An arginine projecting from a helix, beside an exposed β-strand, marked the binding site on this target, a 4Fe-4S ferredoxin from Clostridium. The binder was a nanobody, numbered here sequentially along its chain. All structures and changes in binding came from computation, not experiment.

Target sequence: MGRKEMNTIIYYFTGTGNSLYIARETACYLGDCEIVPMAKLINEENIECNYDKVGIIFPIYYGGLPKIVLEFMNKLKVKEDTYVFAISTKGGTEGIPMKQIDSILKKQNNKLSFSHYVTMPDNYIKIYKVKDDEYIKNLIEKEKRILLRELNLVKDNKIKPIKKGLYYYTISPLYKSFIRSVNFKDQKLVIDGNCTRCGLCQKICPVDNIYLVNGFPSWKHECQQCMACIQACPKRSINIGKKTVNRKRYINPYVHVNDIINQKR

Starting nanobody: QVQLQESGGGLVQPGGSLRLSCAASGSFFTTLTMGWYRQVPGKERELVATINSSGDTDFADSARGRFTISRGNAKNTVYLQMNNLKPEDTAVYYCWSLTYTYTERVTWGQGTQVTVSS

The predicted pose of the binder on its target:
């Protein structure tokens, strides 16, 4: 393995750690990679990237790119000969995120050279229940093994055409509605009396959307719907109305909460 | 830059033992995970063992029970104790490190040869 083959950067965004876990596993397999959170860079006017190989690793929200990831991709500039790969973490359907990335890259005379979807425990607990720990561990291990085999293509700079889905027109209106409204989705968040005023929710918000009033969280209407604050609360005091009150919480078991906190620094 | 200094490889007879060491140095605040891969000529690198900042370890099935991994007092050094070595353990062993400053970085060492032959 030559040092020139190791000039790789991976940009990631995560709410509950799944995409950070995948970014770390990808970097470990490829070797000599820099791993950089998108949230740290989102306030830059331009993001110039001179690496020969670039990874984009993110969760799927409403069938597409999270709003922060879409904003990051529109600011990212790569060289025309840069090998760009994407890996998304999903709970359900794949959606349109790889087509979104490819379209943005084509405006820069580049393309998405490789993509892969990793199935992970679904963290949108308004709709889905979190499964038991053994199921989660087995799913993650199985998906990791599949990913590592696929990453041989990335090591060798192979081109894997993106799949053209038949669902583009049905997913796109739902996704557009999500993007228009996501910043205000925090209006549905409620805090209950079990809150210990620990401030973890403020610390973990990847976009600094939370401030404390007398130790209790208030939201600034800049939400990404990443679920980080809901899932990480040690007392389960943050909920989406009544639907999530009795739902098991999820943070990726191989990622520490402090790692998620550090993505915005 | 982060640099990894590996040592401890060599020639050993079947059933013998070797202890590999690796030290991370350079510009970083801390190591998050360190570990070892190995590569037989003509094959892909394979994981041998890792140890994270909390001391949790993980091993490939081929190494479990025969190898142990530990961190030095400074946390930037990792040791791989390899016991009951077999000819199939012959490979170049690469140290691997995940370090943190303001970003995370994965770095590989240059490798050390382990040869098990009678």
């Amino acid at each position: 393995m030559g040092r020139k083959e190791m000039n790789t950067i991976i940009y990631y965004f995560t709410g509950t750690g799944n995409s950070l876990y995948i970014a770390r596993e990808t970097a470990c397999y490829l070797g000599d990679c820099e791993i950089v959170p998108m949230a740290k860079l989102i306030n830059e006017e331009n993001i110039e990237c001179n690496y020969d190989k670039v990874g984009i690793i993110f969760p799927i929200y409403y069938g597409g790119l999270p709003k922060i990831v879409l904003e990051f991709m529109n600011k990212l500039k790569v060289k025309e000969d840069t090998y760009v790969f994407a890996i998304s973490t999903k709970g359900g359907t794949e959606g349109i995120p790889m087509k979104q990335i490819d379209s943005i890259l084509k405006k820069q005379n580049n393309k998405l050279s490789f993509s892969h979807y990793v199935t992970m425990p679904d963290n949108y607990i308004k709709i889905y229940k979190v499964k038991d720990d053994e199921y989660i561990k087995n799913l993650i291990e199985k998906e990791k093994r599949i990913l590592l085999r696929e990453l041989n293509l990335v090591k060798d700079n192979k081109i894997k055409p993106i799949k053209k889905g038949l669902y583009y027109y049905t997913i796109s209106p739902l996704y557009k509605s999500f993007i228009r409204s996501v910043n205000f989705k925090d209006q549905k968040l409620v805090i209950d009396g079990n809150c210990t005023r620990c401030g973890l929710c403020q610390k973990i918000c990847p976009v600094d959307n939370i401030y404390l009033v007398n130790g209790f969280p208030s939201w600034k209407h800049e939400c990404q719907q990443c679920m980080a604050c809901i899932q990480a609360c040690p007392k389960r005091s943050i909920n989406i109305g009544k639907k999530t009150v009795n739902r098991k919480r999820y943070i990726n078991p191989y990622v520490h909460v402090n790692d998620i906190i550090n993505q915005k620094r | 830059q982060v640099q990894l200094q590996e040592s401890g490889g060599g020639l050993v007879q079947p059933g013998g033992s070797l202890r590999l060491s690796c030290a991370a140095s350079g510009s970083f605040f801390t190591t998050l995970t360190m570990g070892w891969y190995r590569q037989v000529p003509g094959k892909e690198r394979e994981l041998v063992a890792t140890i994270n900042s909390s001391g949790d370890t993980d091993f490939a099935d081929s190494a479990r029970g025969r190898f142990t991994i530990s961190r030095g007092n400074a946390k930037n050094t990792v040791y791989l104790q390899m016991n009951n070595l077999k000819p199939e353990d012959t490979a170049v062993y690469y140290c691997w490190s995940l370090t943190y400053t303001y970003t995370e970085r994965v770095t590989w060492g240059q490798g050390t040869q382990v040869t098990v032959s009678s």

That arginine, the target's Arg24, formed a salt bridge with Glu104 in the binder's CDR3 loop. The loop also paired backbone to backbone with the target, Glu104 reaching target Ile35 and Val106 reaching target Asp32 and Cys33.

## Candidate 1: position 53

Ser53Asp replaced a CDR2 serine that had no lasting contact with the target. Predicted affinity was far lower than for the starting design, and no reliable binding pose emerged. The contacts did not explain the loss.

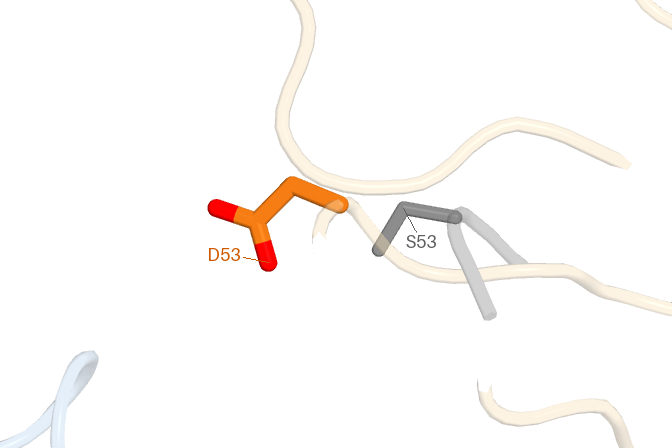
Ser53Asp, with the old side chain gray and the new one orange; target residues, blue in close-ups, were too distant to draw here. Dashes in these pictures mark polar contacts in a single prediction; only those that persist from model to model count as bonds in the text.

## Candidate 2: four CDR3 positions

Tyr100Leu, Tyr102Ser, Thr103Leu and Arg105Leu came together. Tyr102's backbone had hydrogen-bonded to target Lys40, while Thr103 bonded to target Glu34 and lay against Val36. Tyr100 and Arg105 had only grazed the target.

This candidate badly underperformed the start in silico and could not be placed with confidence. Losing polar groups near target Glu34 may have contributed.

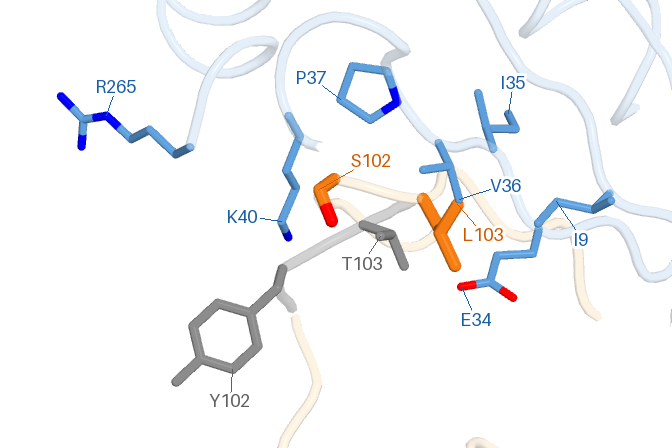
Thr103Leu and Tyr102Ser, overlaid on the earlier pose near target Glu34, Val36 and Lys40.

## Candidate 3: positions 96, 104 and 105

The replacements were Trp96Met, Glu104Tyr and Arg105Tyr. Trp96 had rested on target Cys28, Glu104 had held target Arg24 and Ile35, and Arg105 had brushed target Cys33 and Glu34.

Predicted affinity was much lower, so the start remained the running best. No dependable pose was found. Tyrosine cannot form glutamate's salt bridge, which made position 104 a plausible cause.

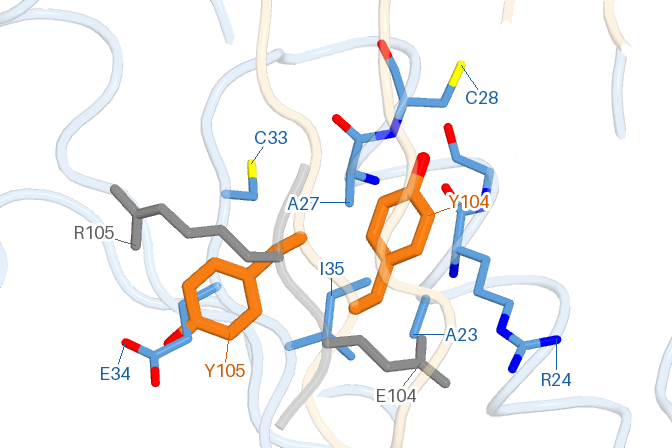
Glu104Tyr and Arg105Tyr, overlaid on the earlier pose near target Arg24, Glu34 and Ile35.

## Candidate 4: all three loops

This candidate combined Phe28Gly, Ser54Met, Tyr100Arg and Thr103Ile. Phe28 and Ser54 had lacked stable contacts, Tyr100 had skimmed target Asn262, and Thr103 had met target Glu34 and Val36.

It outperformed the start in silico and became the running best. In a shifted pose, Met54 lay against target Tyr254 and His256, Arg100 formed a salt bridge with target Asp259 despite the nearby positive Arg24, and Ile103 leaned on target Glu34. The binder's Asp58 also paired with target Lys144, though Val106 lost its backbone bond to target Asp32. The wider footprint, including a flexible methionine against aromatic rings, probably outweighed the losses.

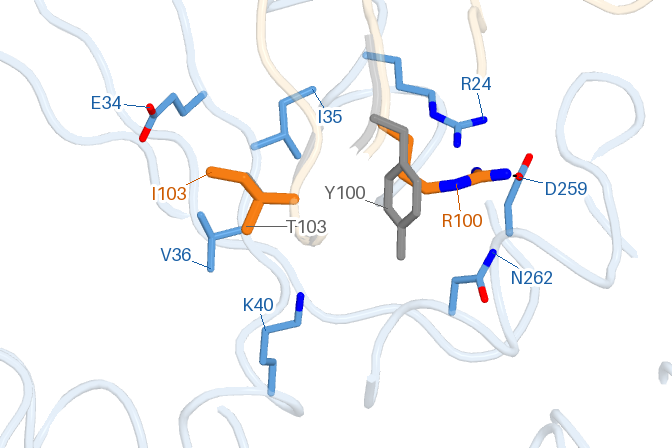
Thr103Ile and Tyr100Arg with target Arg24, Glu34, Val36 and Asp259.

## Candidate 5: positions 32 and 102

Leu32Gln altered a CDR1 residue that had lightly touched target Arg24, and Tyr102Arg one whose backbone bonded to target Lys40.

Predicted affinity was essentially unchanged, and neither was kept. Gln32 settled against target Arg24, but Arg100 lost its bridge to target Asp259, perhaps an even trade. Arg102 retained the backbone bond, which needs no particular side chain.

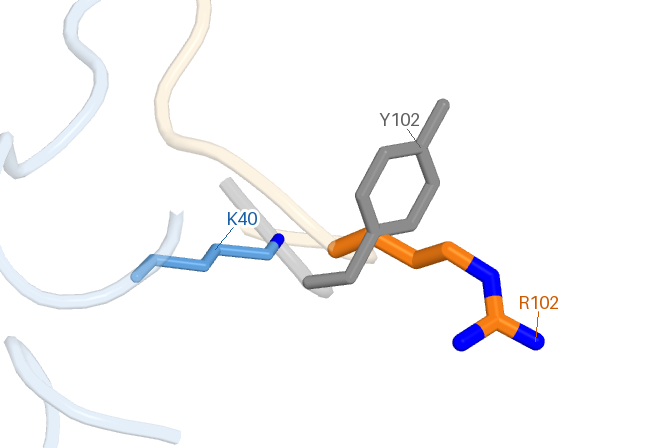
Tyr102Arg beside target Lys40.

## Candidate 6: position 53 again

Ser53Asp was now made in the running best, where Ser53 just reached target His256. It outperformed that design by a wide margin in silico and was carried forward.

Asp53 hydrogen-bonded to target His256, a natural partner for a carboxylate, and the binder's Tyr102 closed onto target Lys40. The contrast with candidate 1 suggested that the aspartate helped only once the shifted pose had brought a partner within reach.

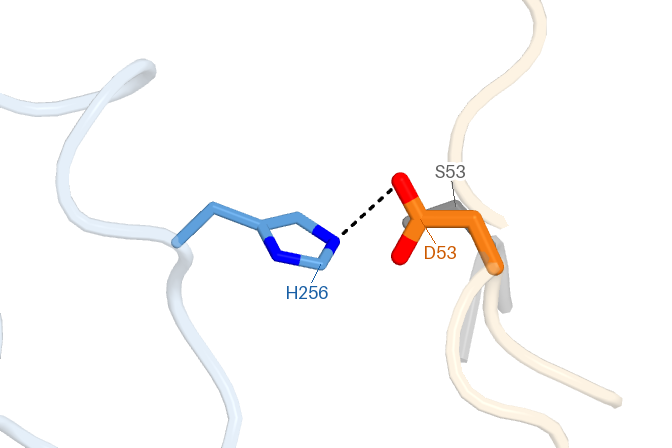
Ser53Asp beside target His256.

## Candidate 7: along CDR3

Arg100His, Ile103Leu, Glu104Val and Arg105His were tried together. Arg100, Glu104 and Arg105 had formed salt bridges with the target's Asp259, Arg24 and Glu34, respectively, and Ile103 had covered target Glu34 and Val36.

Predicted affinity fell far below the running best, with no convincing pose. Valine and mostly neutral histidine probably could not sustain the charge pairing.

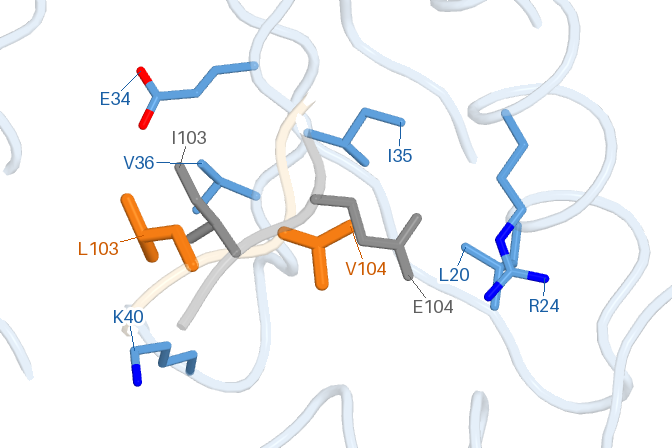
Glu104Val and Ile103Leu with target Arg24, Glu34, Ile35 and Val36.

## Candidate 8: position 58 and CDR3

Asp58Ile, Arg100Ile, Ile103Phe and Arg105Asn came next. Asp58, Arg100 and Arg105 had paired with the target's Lys144, Asp259 and Glu34, while Ile103 lay on its strand.

The candidate heavily underperformed in silico and had no trustworthy pose. Glu104 was intact, so the other salt bridges, or the size of residue 103, likely mattered too.

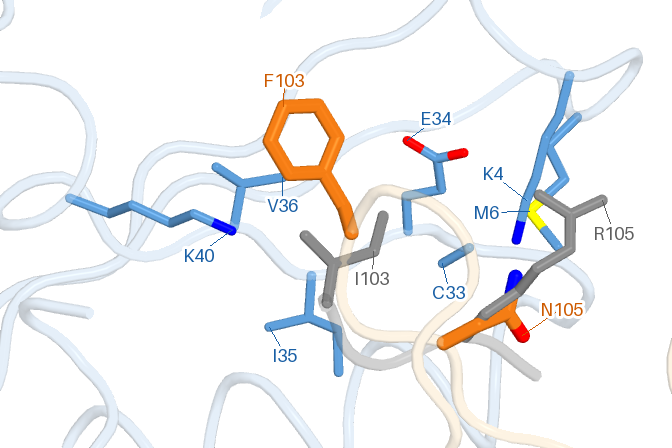
Ile103Phe and Arg105Asn near target Cys33, Glu34 and Val36.

## Candidate 9: positions 33, 56, 101 and 106

The replacements were Thr33Ala, Asp56Gln, Thr101Gly and Val106Pro. Neither threonine had a persistent contact. Asp56 had rested on target Tyr254, and Val106 had touched target Ala27 and bonded to the backbone of Cys33.

Predicted affinity was higher, making this the running best. The pose moved, and Gln56 hydrogen-bonded to target Tyr21 while lying against it and Tyr254. Pro106 sat on target Asp32 and Cys33 but, lacking an amide hydrogen, gave up the backbone bond. Glutamine's longer reach and new framework contacts with target Tyr29 and Gly31 may have compensated.

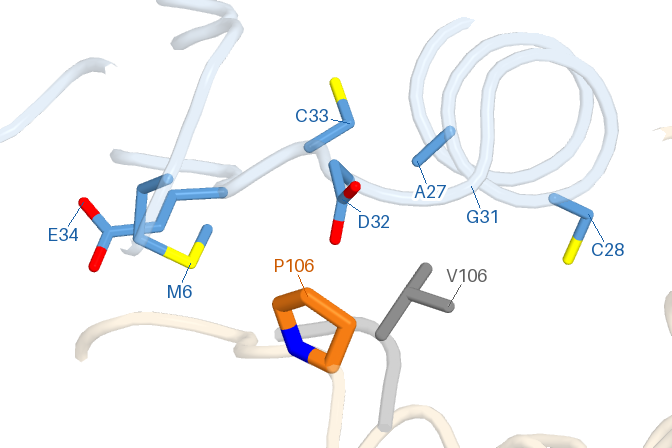
Val106Pro with target Ala27, Asp32 and Cys33.

## Candidate 10: positions 33 and 105

Ala33Ser changed a residue at the edge of target Cys28, and Arg105Tyr changed the salt-bridge partner of target Glu34.

The candidate performed about level with the running best in silico and was not adopted. Both new residues made only glancing contact. The bridge appeared dispensable, although renewed packing of Met54 on target Val255 and Leu98 on target Arg24 may have masked its loss.

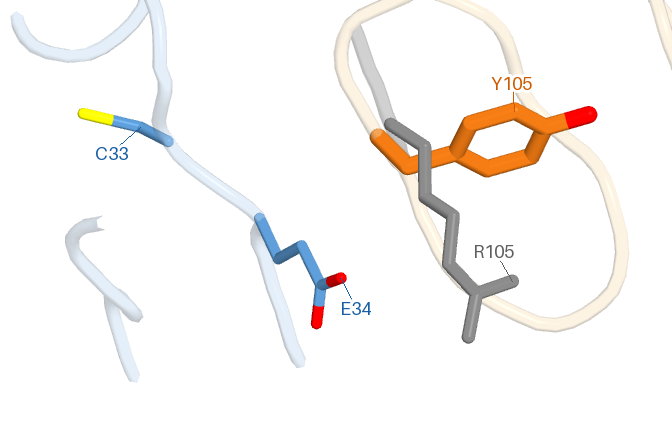
Arg105Tyr beside target Cys33 and Glu34.

## Candidate 11: positions 32, 103 and 106

Leu32Lys and Ile103Gly accompanied the reversal Pro106Val. Leu32 had lain against target Arg24, Ile103 against target Val36, and Pro106 against target Asp32 and Cys33.

With higher predicted affinity, this became the running best. The pose shifted again, and Lys32 formed a salt bridge with target Asp259, though close to Arg24. Val106 made backbone bonds to target Asp32 and Cys33 and nestled against Ala27 and Cys28. These gains plausibly outweighed the packing lost with Gly103.

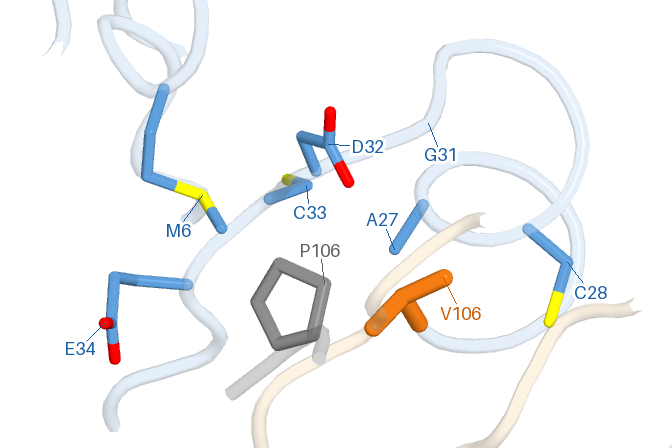
Pro106Val with target Ala27, Cys28, Asp32 and Cys33.

## Candidate 12: position 54 and CDR3

This set comprised Met54Ile, Tyr102Ala, Glu104Asp and Thr107Asn. Met54 had covered target Tyr254, Val255 and His256, Tyr102 had rested on target Lys40, Glu104 had held target Arg24 and Ile35, and Thr107 had grazed target Asp32.

It underperformed sharply in silico, leaving the pose unresolved. Aspartate keeps the charge but may have been too short to reach target Arg24 from the paired backbone. Branched isoleucine might also have fitted less well than methionine.

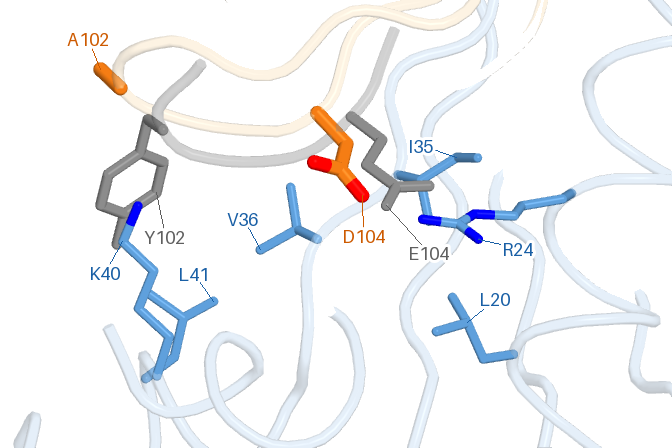
Glu104Asp and Tyr102Ala with target Arg24, Ile35 and Lys40.

## Candidate 13: positions 52, 58, 103 and 106

Asn52Leu, Asp58Glu, Gly103Pro and Val106Ile were combined. Asn52 and Gly103 had made faint contacts, Asp58 had paired with target Lys144, and Val106 had both packed and bonded at the end of the target's helix.

Predicted affinity was far lower. In an altered pose, Leu52 met target Tyr21, Glu58 bridged to target Lys144 and Arg145, and Pro103 met target Glu34. Ile106, however, lost the packing on target Ala27 and Cys28 and the bond to Asp32, and framework Glu44 let go of target Asn152. The larger side chain may have fitted poorly, and the new contacts evidently did not compensate.

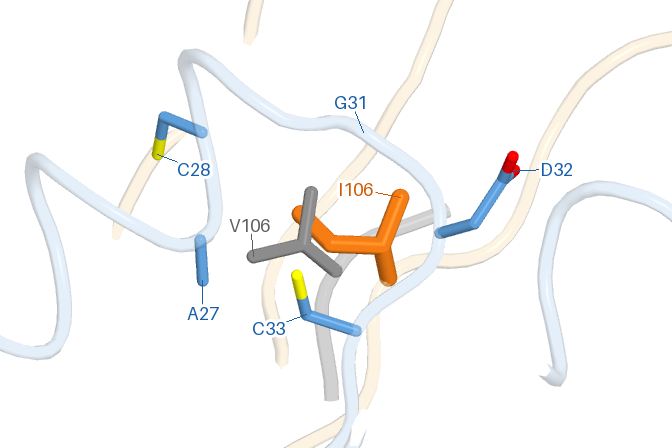
Val106Ile with target Ala27, Cys28, Asp32 and Cys33.

## Candidate 14: positions 52, 98, 102 and 106

Here the replacements were Asn52Lys, Leu98Tyr, Tyr102Asp and Val106His. Asn52 had brushed target Tyr254, Leu98 and Tyr102 had leaned on target Arg24 and Lys40, and Val106 had sat against target Ala27 and Cys28.

In silico it greatly underperformed the running best, and no pose was credible. Rings at binder positions 98 and 106 may have crowded the target's helix.

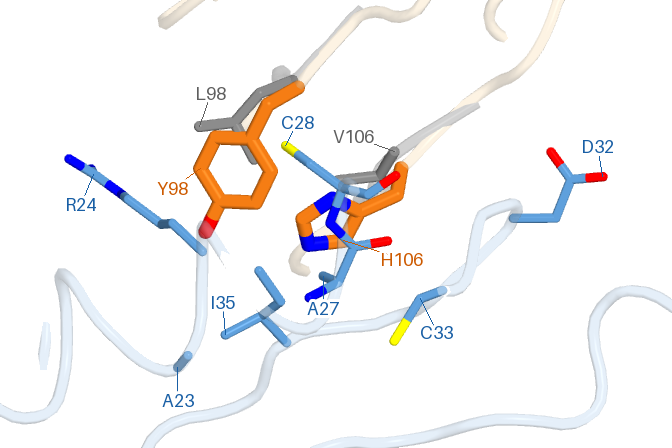
Val106His and Leu98Tyr, overlaid on the earlier pose near target Arg24, Ala27 and Cys28.

## Candidate 15: positions 58, 98 and 104

Asp58Glu, Leu98Ile and Glu104Tyr changed the partner of target Lys144 and two residues that had engaged target Arg24.

Much lower predicted affinity followed, without a well-defined pose. As with the other replacements of Glu104, disrupted pairing with target Arg24 was a likely cause, though never tested alone.

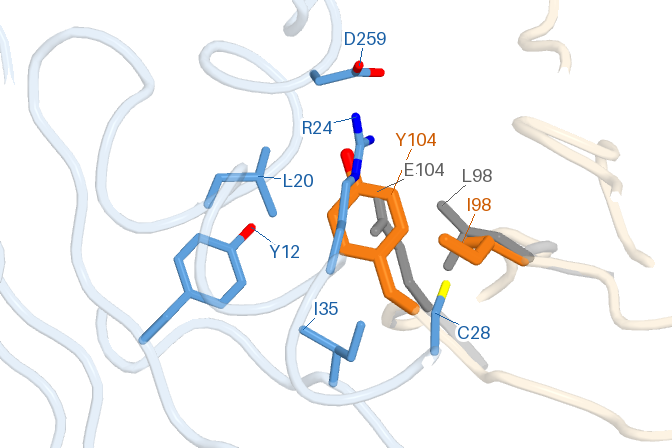
Glu104Tyr and Leu98Ile, overlaid on the earlier pose near target Arg24 and Ile35.

## Candidate 16: positions 102 and 103

Tyr102Asp came with Gly103Ile. Tyr102 had rested on target Lys40, and Gly103 had scarcely reached target Ile35.

The pair outperformed the running best in silico and was kept. Ile103 lay across target Glu34 and Val36, and Asp102 bonded through its backbone to target Lys40. Restored packing probably helped, as might a negative charge near the lysine, although no salt bridge appeared there.

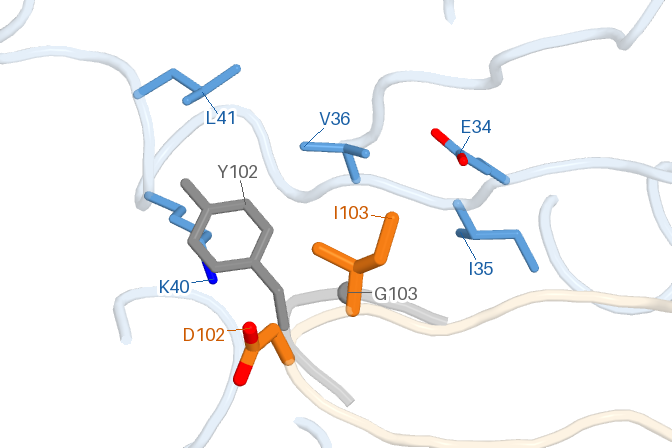
Gly103Ile and Tyr102Asp with target Glu34, Val36 and Lys40.

## What the predictions favored

Candidate 16 was the best overall, with far higher predicted affinity than the start and a confidently modelled interface. It carried Phe28Gly, Leu32Lys, Thr33Ala, Ser53Asp, Ser54Met, Asp56Gln, Tyr100Arg, Thr101Gly, Tyr102Asp and Thr103Ile.

Final nanobody: QVQLQESGGGLVQPGGSLRLSCAASGSGFTTKAMGWYRQVPGKERELVATINDMGQTDFADSARGRFTISRGNAKNTVYLQMNNLKPEDTAVYYCWSLTRGDIERVTWGQGTQVTVSS

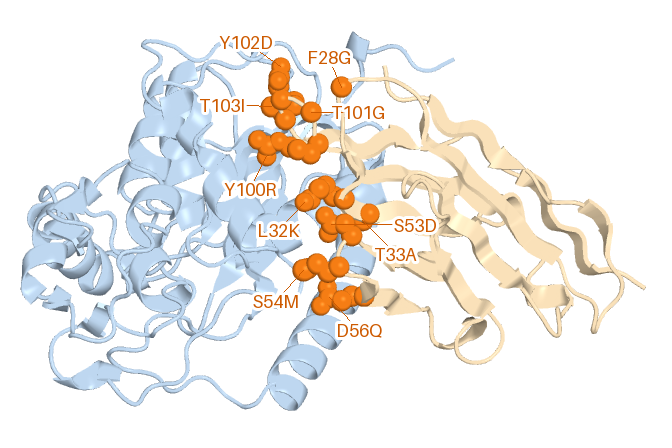
The final complex, with the target pale blue, the binder pale orange and side chains that differ from the start as orange spheres.

The predictions favored a CDR3 paired with the target's exposed strand: glutamate at 104 for target Arg24, compact valine at 106 for target Ala27 and Cys28, and isoleucine at 103 over target Glu34 and Val36. Binder positions 102 and 105 were more forgiving.

Around this core, they favored lysine at 32 for target Asp259, aspartate at 58 for target Lys144, and methionine at 54 and glutamine at 56 against the target's Tyr254 loop. Aspartate at 53 gave the only gain traced to a single replacement, once target His256 was within reach, although that bond was not among the final contacts.

They disfavored replacing Glu104, removing several salt bridges at once, and enlarging residues 98 or 106, though each of these warnings rested on replacements made in combination.